# Reading a nanobody interface on CutA

The target is the divalent-cation tolerance protein CutA, from Campylobacterota.

Target sequence: MKVSDYCTITTTTDNQENVELITQTLLQKELAACVQTSSIESSYRWRGKIITSKEIRLDIKTKVSLFDEVKEAIEALHTYDVPEILMIKIDAASHNYLHWIDDETVKPHYTETVTDALLQKL

Starting nanobody, numbered sequentially from its first residue: EVQLVESGGGLVQAGGSLRLSCVASGISIENLTLAWYRQPPGNERDWVATIFLKYAIHADSVKGRFTVSRDNAKNTLYLQMNSLEPEDTATYYCWDFDNKIWGQGTLVTVSS

This is the structural model for those sequences.
């Protein structure tokens, strides 16, 4: 096992129903070992104005090999047109934690699915 | 093989209601992520609603008017459509996210 085979994927949403749907889908389909949530405030520039909004951040612990499937799931489940979906590879972690991620996620022999925004245009 | 067949579309007056069905064959829907999409004439497909187990979410444009549901015993996904508006006119498709399968579609026309 290589530490670089593991990652955290982040996404954000503004409603609890979306958190529940994404979380249950990823965990029940074994696409993630853990989904952690936190309440955040997001500030950003929009049309020359700075907007502040309350959101919920999801931190998804999984394998790099599952990124495309997780991305595809989030895109299908998310209410935003362009959701945040970022992958951060893990540089260092405890061995037992990485082993647990392996135990709780689907094995590498699953066919990887190319996920793209074109599914939304069909 | 695995197939999805929509039904229940038709012509309805604005303010009316309609219930769409999507019957799956060749697979149990119980652990699938299923969705409804719609394609208005001359436009791209738009997301409508998604359901997994008891967890559902709806697009803002239909929230409060449409409800996605499932009946595992009948292997059927439903879309209950209330307070229909002319802009709801579209071909409605069910989508099986897990197997990447679309249904054939059912046309809904809402007249003013």
């Amino acid at each position: 096992m290589k530490v670089s085979d593991y990652c955290t994927i982040t996404t954000t949403t503004d409603n609890q129903e979306n958190v529940e749907l994404i979380t249950q889908t990823l965990l029940q389909k074994e696409l993630a070992a853990c989904v952690q949530t936190s309440s955040i405030e997001s500030s950003y520039r929009w049309r020359g104005k700075i907007i502040t909004s309350k959101e919920i951040r999801l931190d998804i612990k999984t394998k790099v090999s599952l990124f495309d499937e997780v991305k595809e799931a989030i895109e299908a489940l998310h209410t935003y047109d362009v959701p945040e979906i970022l992958m951060i590879k893990i540089d260092a972690a405890s061995h037992n934690y990485l082993h647990w991620i392996d135990d709780e996620t689907v094995k590498p022999h699953y066919t990887e699915t190319v996920t793209d925004a074109l599914l939304q245009k069909l | 093989e695995v197939q999805l067949v929509e039904s229940g579309g038709g012509l309805v007056q604005a303010g009316g209601s309609l219930r769409l069905s999507c019957v799956a064959s060749g697979i149990s829907i119980e652990n699938l992520t299923l969705a409804w999409y719609r394609q208005p004439p001359g436009n791209e497909r738009d997301w409508v609603a998604t359901i997994f187990l008891k967890y559902a979410i709806h697009a803002d444009s239909v929230k409060g008017r449409f409800t996605v549901s499932r009946d595992n015993a009948k292997n059927t996904l439903y879309l209950q459509m209330n307070s229909l508006e002319p802009e709801d006119t579209a071909t409605y498709y069910c989508w099986d996210f897990d197997n990447k399968i679309w249904g054939q579609g059912t046309l809904v026309t809402v007249s003013s």

Every structure here is a computer model, and every effect on binding described below was calculated from the modelled interface, not measured in an experiment.

## CDR2 position 52 and CDR1 position 31

Trial 1 made one replacement in the binder's CDR2: phenylalanine 52 to valine. The variant was predicted to bind worse than the starting design, which remained the running best. Phe52 had lain against target Gln24, Thr25, Gln28 and Lys29. The variant's own placement could not be modelled reliably, but valine is smaller and has no ring, so it probably covered less of that surface.

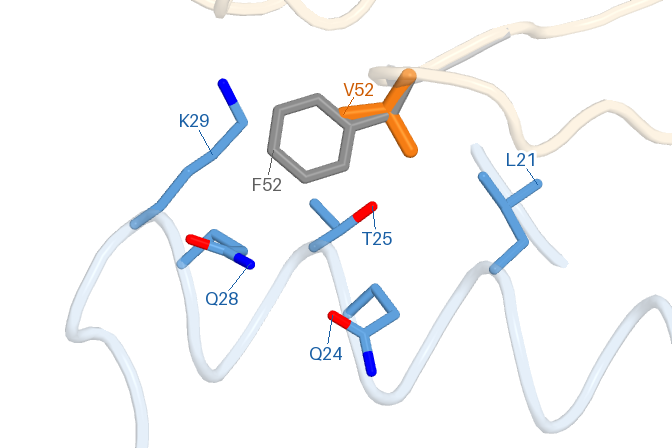
Phenylalanine 52 (gray) to valine (orange), laid onto the earlier design's pose, with target Leu21, Gln24, Thr25, Gln28 and Lys29 in blue. In every panel, a dashed line is a polar contact in that particular model; only those that persist from model to model count as bonds in the text.

Trial 2 turned to CDR1, with asparagine 31 to phenylalanine. This variant came out ahead in the prediction and became the running best, so Phe31 was carried forward. The contacts do not explain the gain: both side chains made only a slight contact with target Lys29.

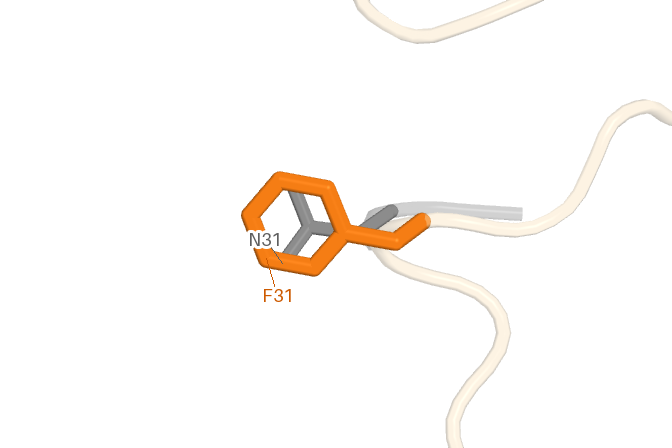
Asparagine 31 (gray) to phenylalanine (orange), with no target residue close enough to be drawn.

## The middle of CDR2 and CDR1 position 32

Trial 3 combined two CDR2 replacements, leucine 53 to valine and tyrosine 55 to phenylalanine. The pair was predicted to bind far worse, and the running best stood. Leu53 had packed against target Gln28, and Tyr55 against target Leu21 and Gln24. No dependable pose emerged for the variant. Both new side chains are nonpolar, and the tyrosine's hydroxyl was gone, which may have mattered beside Gln24; the pairing leaves the blame unassigned.

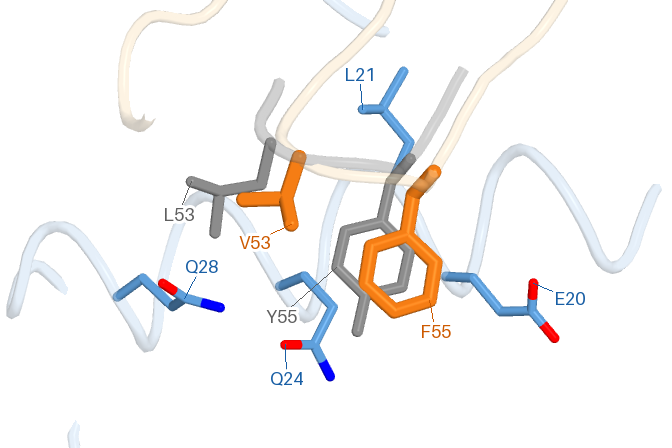
Tyrosine 55 to phenylalanine and leucine 53 to valine, with target Glu20, Leu21, Gln24 and Gln28.

Trial 4 paired leucine 32 to arginine, in CDR1, with alanine 56 to threonine, in CDR2. In silico it heavily underperformed the running best, which was kept. Leu32 had grazed target Lys29, and Ala56 had grazed target Glu17. The new contacts could not be modelled with confidence. One plausible cost is that arginine brought a positive charge near the positively charged Lys29, though the threonine cannot be cleared.

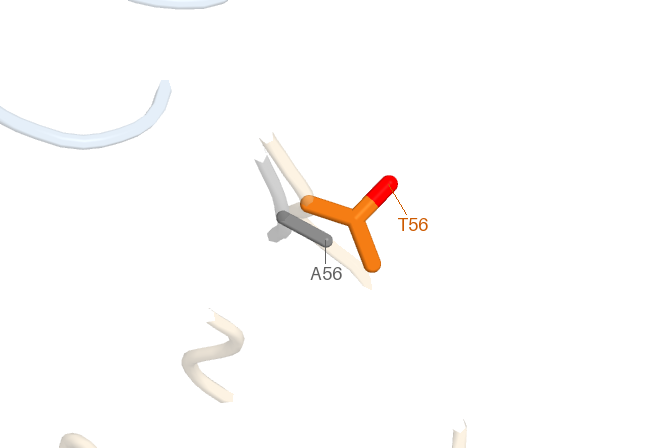
Alanine 56 to threonine, with no target residue close enough to be drawn.

Trial 5 joined leucine 32 to glutamine, in CDR1, with tyrosine 55 to lysine, in CDR2. The result scored far below the running best and was dropped. Tyr55 had been packing on target Leu21 and Gln24, while Leu32 made only a marginal contact with target Lys29. The model did not settle on a trustworthy arrangement. Lysine has no aromatic ring and carries a charge, which probably suits Leu21 poorly, but the two replacements were not separated.

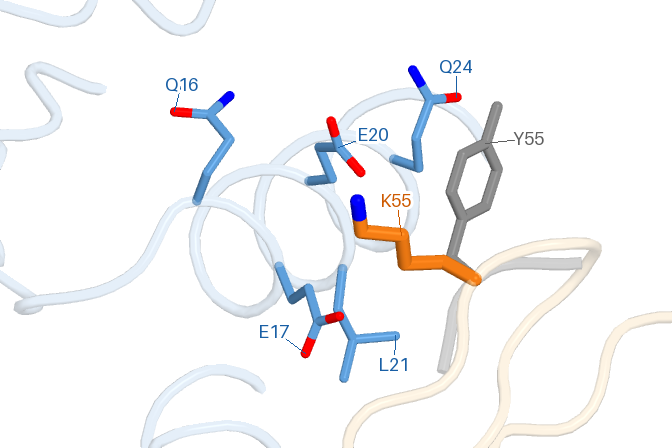
Tyrosine 55 to lysine, laid onto the earlier design's pose, with target Gln16, Glu17, Glu20, Leu21 and Gln24.

Trial 6 replaced tyrosine 55 to leucine and nothing else. Binding was predicted to diminish greatly, so Tyr55 stayed. Here the effect belongs to position 55 alone. Leucine is hydrophobic but lacks both the ring and the hydroxyl, so greasiness by itself was apparently not enough beside target Leu21 and Gln24. The variant's actual contacts remain unknown, because its pose was unreliable.

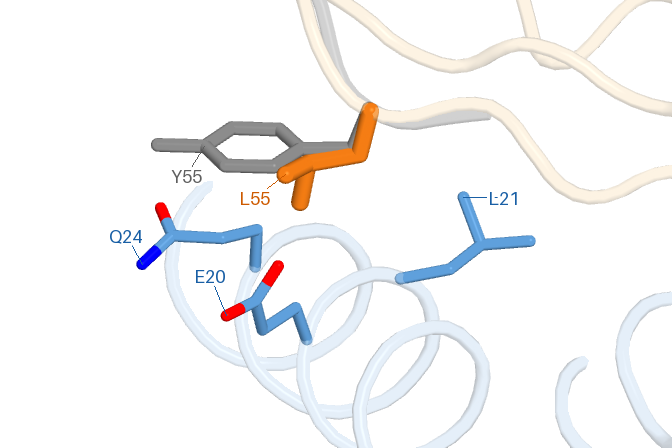
Tyrosine 55 to leucine, laid onto the earlier design's pose, with target Glu20, Leu21 and Gln24.

## The far end of CDR2

Trial 7 made the replacement isoleucine 57 to serine, near the end of CDR2. It came out behind the running best in the prediction and was not kept. Ile57 had packed on target Glu17, Asn18, Leu21 and Thr79. Ser57 instead formed a hydrogen bond to target Asn18, and the backbone of the binder's Phe31 gained one to target Lys29. These polar gains evidently did not compensate, perhaps because serine offers so little hydrophobic surface.

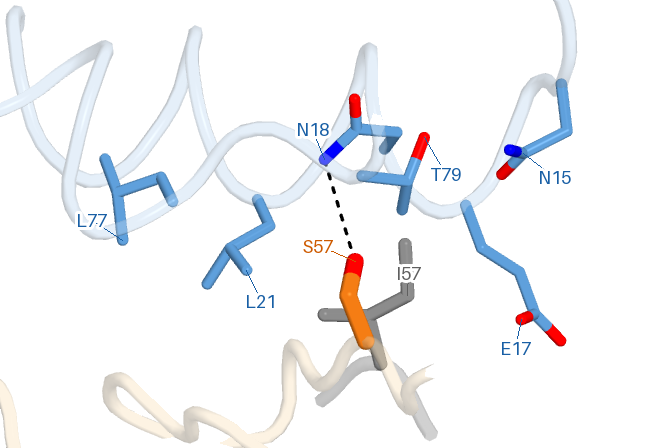
Isoleucine 57 to serine, with target Asn15, Glu17, Asn18, Leu21, Leu77 and Thr79.

Trial 8 changed two CDR2 residues, leucine 53 to arginine and isoleucine 57 to tyrosine. The double variant was predicted to bind far worse, leaving the running best in place. Leu53 had covered target Gln28, and Ile57 had packed on target Glu17, Asn18, Leu21 and Thr79. With no credible pose to inspect, the cause is open; tyrosine's much larger side chain may not have fitted where isoleucine had been, and arginine added a charge.

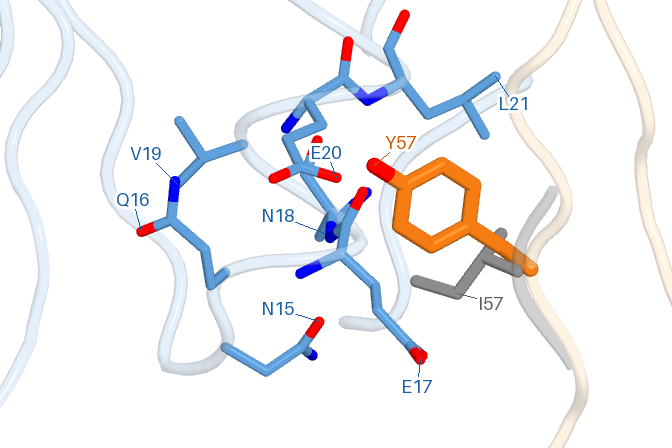
Isoleucine 57 to tyrosine, laid onto the earlier design's pose, with target Asn15, Gln16, Glu17, Asn18, Val19, Glu20 and Leu21.

## The CDR3 contacts and their CDR1 and CDR2 neighbors

Trial 9 combined leucine 32 to aspartate, in CDR1, with phenylalanine 97 to tyrosine, in CDR3. It outperformed the running best in silico and replaced it, so Asp32 and Tyr97 were both carried forward. Phe97 had packed on target Glu72, Ala73 and Ala76. Tyr97 kept Glu72 and Ala76, and its side chain added a hydrogen bond to the backbone of Glu72. Asp32, like Leu32, only skimmed target Lys29, although its negative charge should suit that neighbor. Phe31 now packed on target Gln28 and Lys29, while the binder's Lys63 lost a salt bridge with target Glu17. The credit cannot be divided.

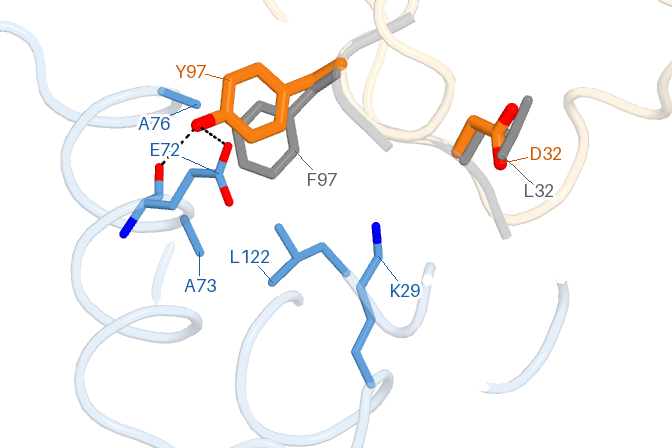
Phenylalanine 97 to tyrosine and leucine 32 to aspartate, with target Lys29, Glu72, Ala73, Ala76 and Leu122.

Trial 10 made two CDR2 replacements, lysine 54 to glutamate and isoleucine 57 to serine. The variant scored below the running best, which was retained. Residue 54 had no steady target contact before or after. Ile57 had packed on target Asn18, Leu21 and Thr79; Ser57 merely brushed them, along with Asn15. Phe31 also lost its packing on target Gln28 and Lys29, though the Tyr97 side chain gained a hydrogen bond to the backbone of Ala73. The thinner contact at 57 is a likely contributor.

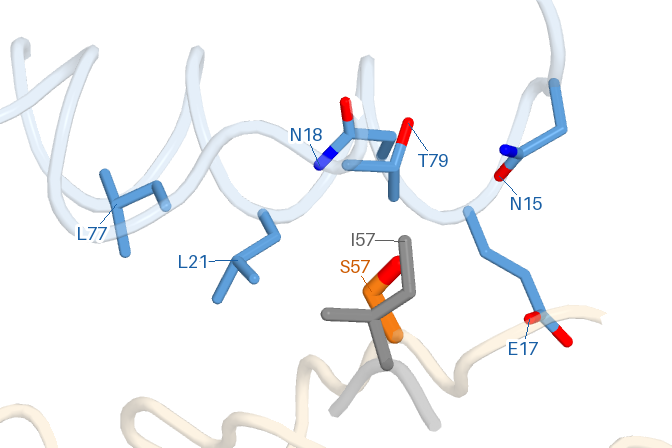
Isoleucine 57 to serine, with target Asn15, Glu17, Asn18, Leu21, Leu77 and Thr79.

Trial 11 paired aspartate 32 to serine, in CDR1, with aspartate 98 to leucine, in CDR3. Predicted binding fell sharply, and both aspartates stayed. Asp98 had formed a salt bridge with target Lys29, which Asp32 also lightly touched. Neither serine nor leucine carries a charge, so losing negative charge near Lys29 is a reasonable suspicion. The modelled pose was too uncertain to show what replaced the old contacts.

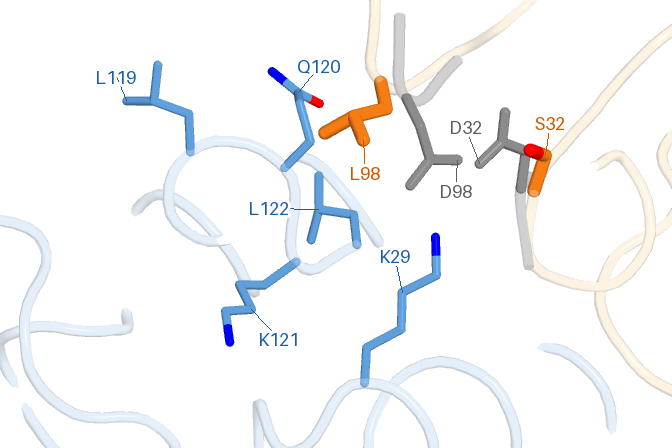
Aspartate 98 to leucine and aspartate 32 to serine, laid onto the earlier design's pose, with target Lys29, Leu119, Gln120, Lys121 and Leu122.

Trial 12 brought together threonine 50 to methionine, in CDR2, and tyrosine 97 to tryptophan, in CDR3. The pair was predicted to bind worse, and the running best held. Met50 packed on target Leu21, Ala76 and Leu77, where Thr50 had reached only Leu21. Trp97 covered Lys29, Glu72, Ala73 and Ala76 but lost tyrosine's hydrogen bond to the Glu72 backbone. The binder's Thr33 also lost its hydrogen bond to Lys29, while the Phe31 backbone gained one. The lost polar contacts may have outweighed the added packing.

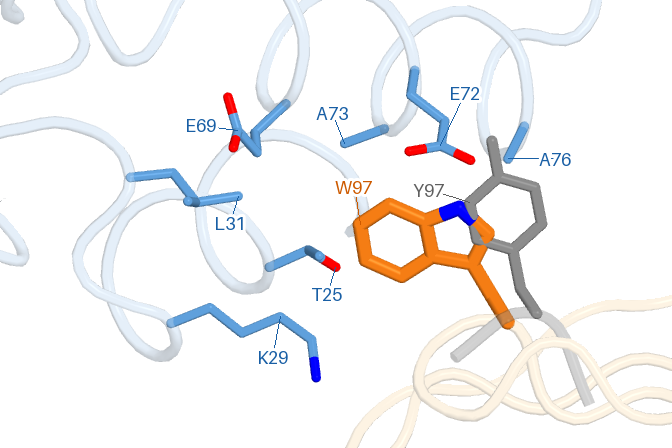
Tyrosine 97 to tryptophan, with target Thr25, Lys29, Leu31, Glu69, Glu72, Ala73 and Ala76.

Trial 13 joined phenylalanine 31 to leucine, in CDR1, with threonine 50 to glutamine, in CDR2. It came out far behind in the prediction and was set aside. Phe31 had packed on target Gln28 and Lys29, and Thr50 on target Leu21. Leucine lacks the aromatic ring, and glutamine is longer and more polar than threonine; either could have hurt. No firm structure was available to decide between them.

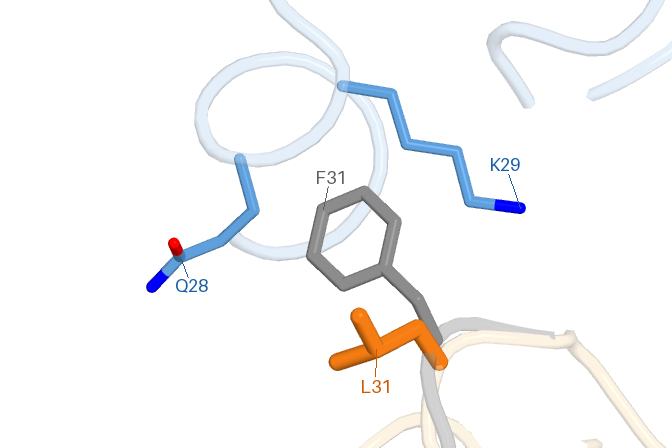
Phenylalanine 31 to leucine, laid onto the earlier design's pose, with target Gln28 and Lys29.

Trial 14 combined tyrosine 55 to tryptophan, in CDR2, with aspartate 98 to glycine, in CDR3. The variant was predicted to bind far worse than the running best, which did not change. Tyr55 had packed on target Leu21 and Gln24, and Asp98 had paired with target Lys29. Glycine has no side chain with which to keep that salt bridge, a probable loss. Tryptophan's larger ring may also have cost something, but the pose was too doubtful to tell.

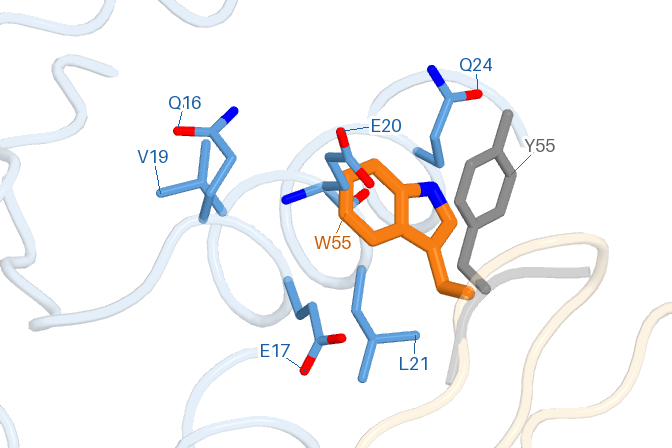
Tyrosine 55 to tryptophan, laid onto the earlier design's pose, with target Gln16, Glu17, Val19, Glu20, Leu21 and Gln24.

Trial 15 returned to the end of CDR2 with isoleucine 57 to glutamine. On its own, this replacement was predicted to diminish binding severely, and Ile57 was kept. The isoleucine had packed on target Asn18, Leu21 and Thr79. Glutamine is longer and ends in a polar amide, likely a poor partner for Leu21. Its real position could not be established.

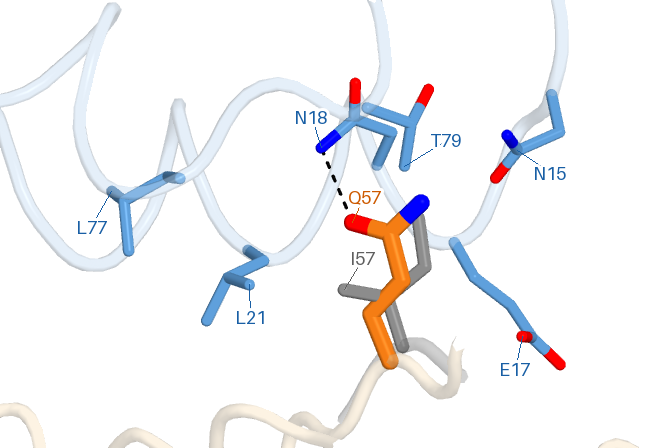
Isoleucine 57 to glutamine, with target Asn15, Glu17, Asn18, Leu21, Leu77 and Thr79.

## CDR1 position 33 and the surrounding contacts

Trial 16 paired threonine 33 to valine, in CDR1, with isoleucine 57 to threonine, in CDR2. The combination was predicted to boost binding and became the running best, carrying both replacements forward. Thr33 had hydrogen-bonded to target Lys29; Val33 packed on target Leu77 instead, a sensible match of nonpolar groups. Thr57 packed on target Glu17, Asn18 and Leu21, giving up Thr79. Elsewhere, the Phe31 backbone gained a hydrogen bond to Lys29, Tyr55 reached target Glu20, and the Tyr97 side chain bonded to the backbone of Ala73. Neither replacement can claim the gain alone.

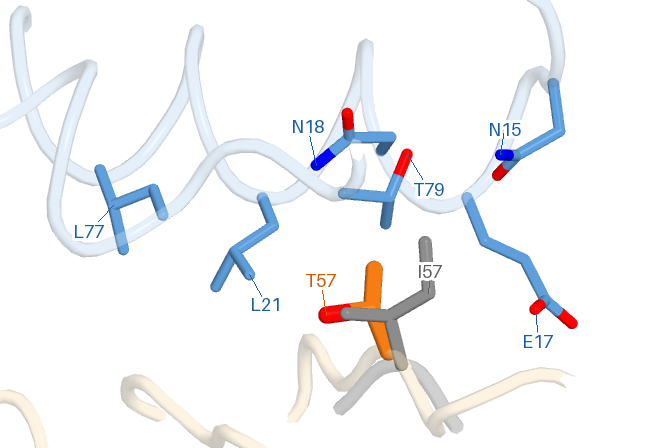
Isoleucine 57 to threonine, with target Asn15, Glu17, Asn18, Leu21, Leu77 and Thr79.

Trial 17 made the replacements tyrosine 55 to serine, in CDR2, and lysine 100 to tyrosine, in CDR3. In silico the pair fell far short of the running best, which stood. Tyr55 had packed on target Glu20, Leu21 and Gln24, and Lys100 had formed a salt bridge with target Glu72. Serine is small and ringless, and tyrosine lacks lysine's positive charge, so both contacts were probably weakened. The shares are unknown, as is the variant's pose.

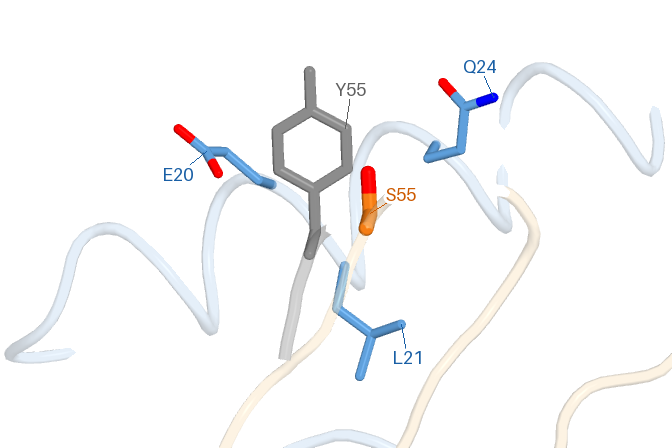
Tyrosine 55 to serine, with target Glu20, Leu21 and Gln24.

Trial 18 combined phenylalanine 52 to tyrosine, in CDR2, with tyrosine 97 to phenylalanine, in CDR3. It scored below the running best and was not adopted. Tyr52 kept every target contact of Phe52: Gln24, Thr25, Gln28 and Lys29. Phe97 packed on target Glu72, Ala73 and Ala76 but, without a hydroxyl, lost the hydrogen bond to the Ala73 backbone. Phe31 also stopped packing on Gln28 and Lys29. That lost hydrogen bond is a plausible part of the deficit.

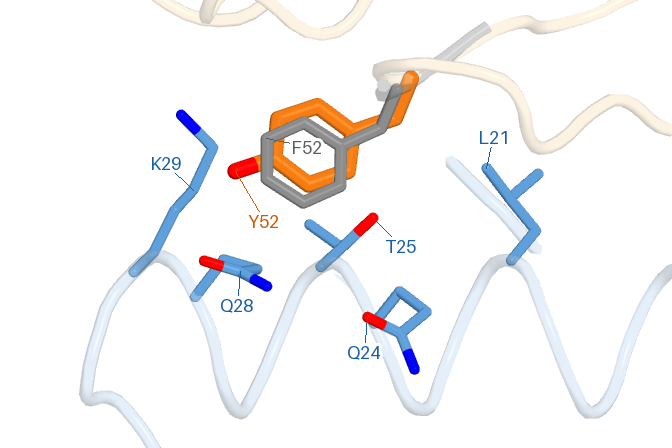
Phenylalanine 52 to tyrosine, with target Leu21, Gln24, Thr25, Gln28 and Lys29.

Trial 19 paired valine 33 to leucine, in CDR1, with tyrosine 97 to alanine, in CDR3. The variant was predicted to bind far worse, and the running best was unchanged. Val33 had packed on target Leu77, and Tyr97 on target Glu72 and Ala76, with its side chain bonded to the Ala73 backbone. Alanine has neither ring nor hydroxyl, so it likely gave up most of that contact. Leucine's part is unclear, since no solid pose was obtained.

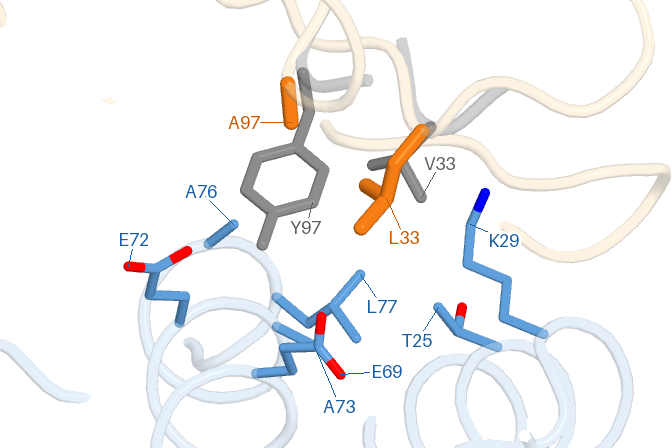
Valine 33 to leucine and tyrosine 97 to alanine, with target Lys29, Thr25, Glu69, Glu72, Ala73, Ala76 and Leu77.

## The final design

The variant from trial 16 finished as the overall best. It differs from the start by Phe31, Asp32, Val33, Thr57 and Tyr97, and is predicted to bind far better than the starting design, with a confidently modelled interface.

Final nanobody: EVQLVESGGGLVQAGGSLRLSCVASGISIEFDVLAWYRQPPGNERDWVATIFLKYATHADSVKGRFTVSRDNAKNTLYLQMNSLEPEDTATYYCWDYDNKIWGQGTLVTVSS

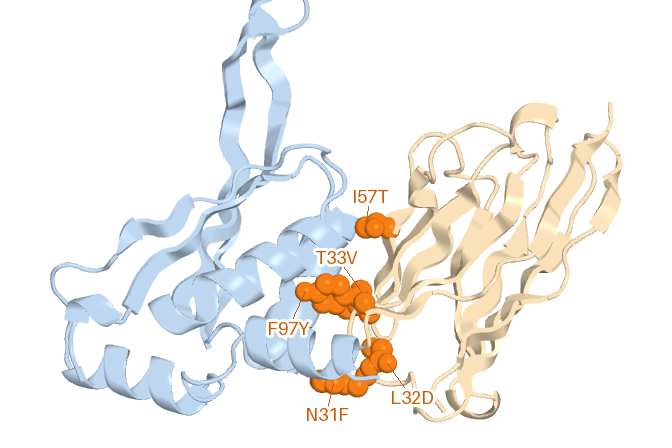
The whole final complex, with the target in pale blue, the binder in pale orange, and the side chains that differ from the start as orange spheres.

## What this target wants from a binder

The predictions favor an aromatic center in CDR2. Tyrosine is the clear preference at 55, facing target Glu20, Leu21 and Gln24: leucine alone was strongly disfavored, and every other substitute failed in company. At 52, phenylalanine is favored over valine; tyrosine preserved the contacts but was tested only alongside a change at 97.

Position 57 favors a compact side chain that still offers some hydrophobic surface to target Leu21. Isoleucine and threonine both served, though threonine arrived with Val33. Serine was worse, glutamine much worse, and tyrosine failed beside another change.

In CDR1, phenylalanine at 31 is favored over asparagine, for reasons the contacts left unclear. Valine at 33 suits target Leu77, and aspartate at 32 suits the neighborhood of Lys29, but both came in as halves of pairs.

In CDR3, tyrosine at 97 is the best supported choice, joining packing on target Glu72 and Ala76 to a side-chain hydrogen bond with the target backbone. Tryptophan, phenylalanine and alanine all fared worse there, always with a second change. Charge pairing also looks worth keeping: a negative residue at 98 for target Lys29 and a positive one at 100 for target Glu72, though neither was tested alone.

Leu53 and Thr50 are best left alone on present evidence, which again comes only from pairs. Trp47 packs on target Thr79 and was never varied. The predictions advise against shrinking the aromatic residues, placing a long polar chain at 57, or removing the charges that face Lys29 and Glu72. They also caution that added packing or a new hydrogen bond does not guarantee a better predicted binder.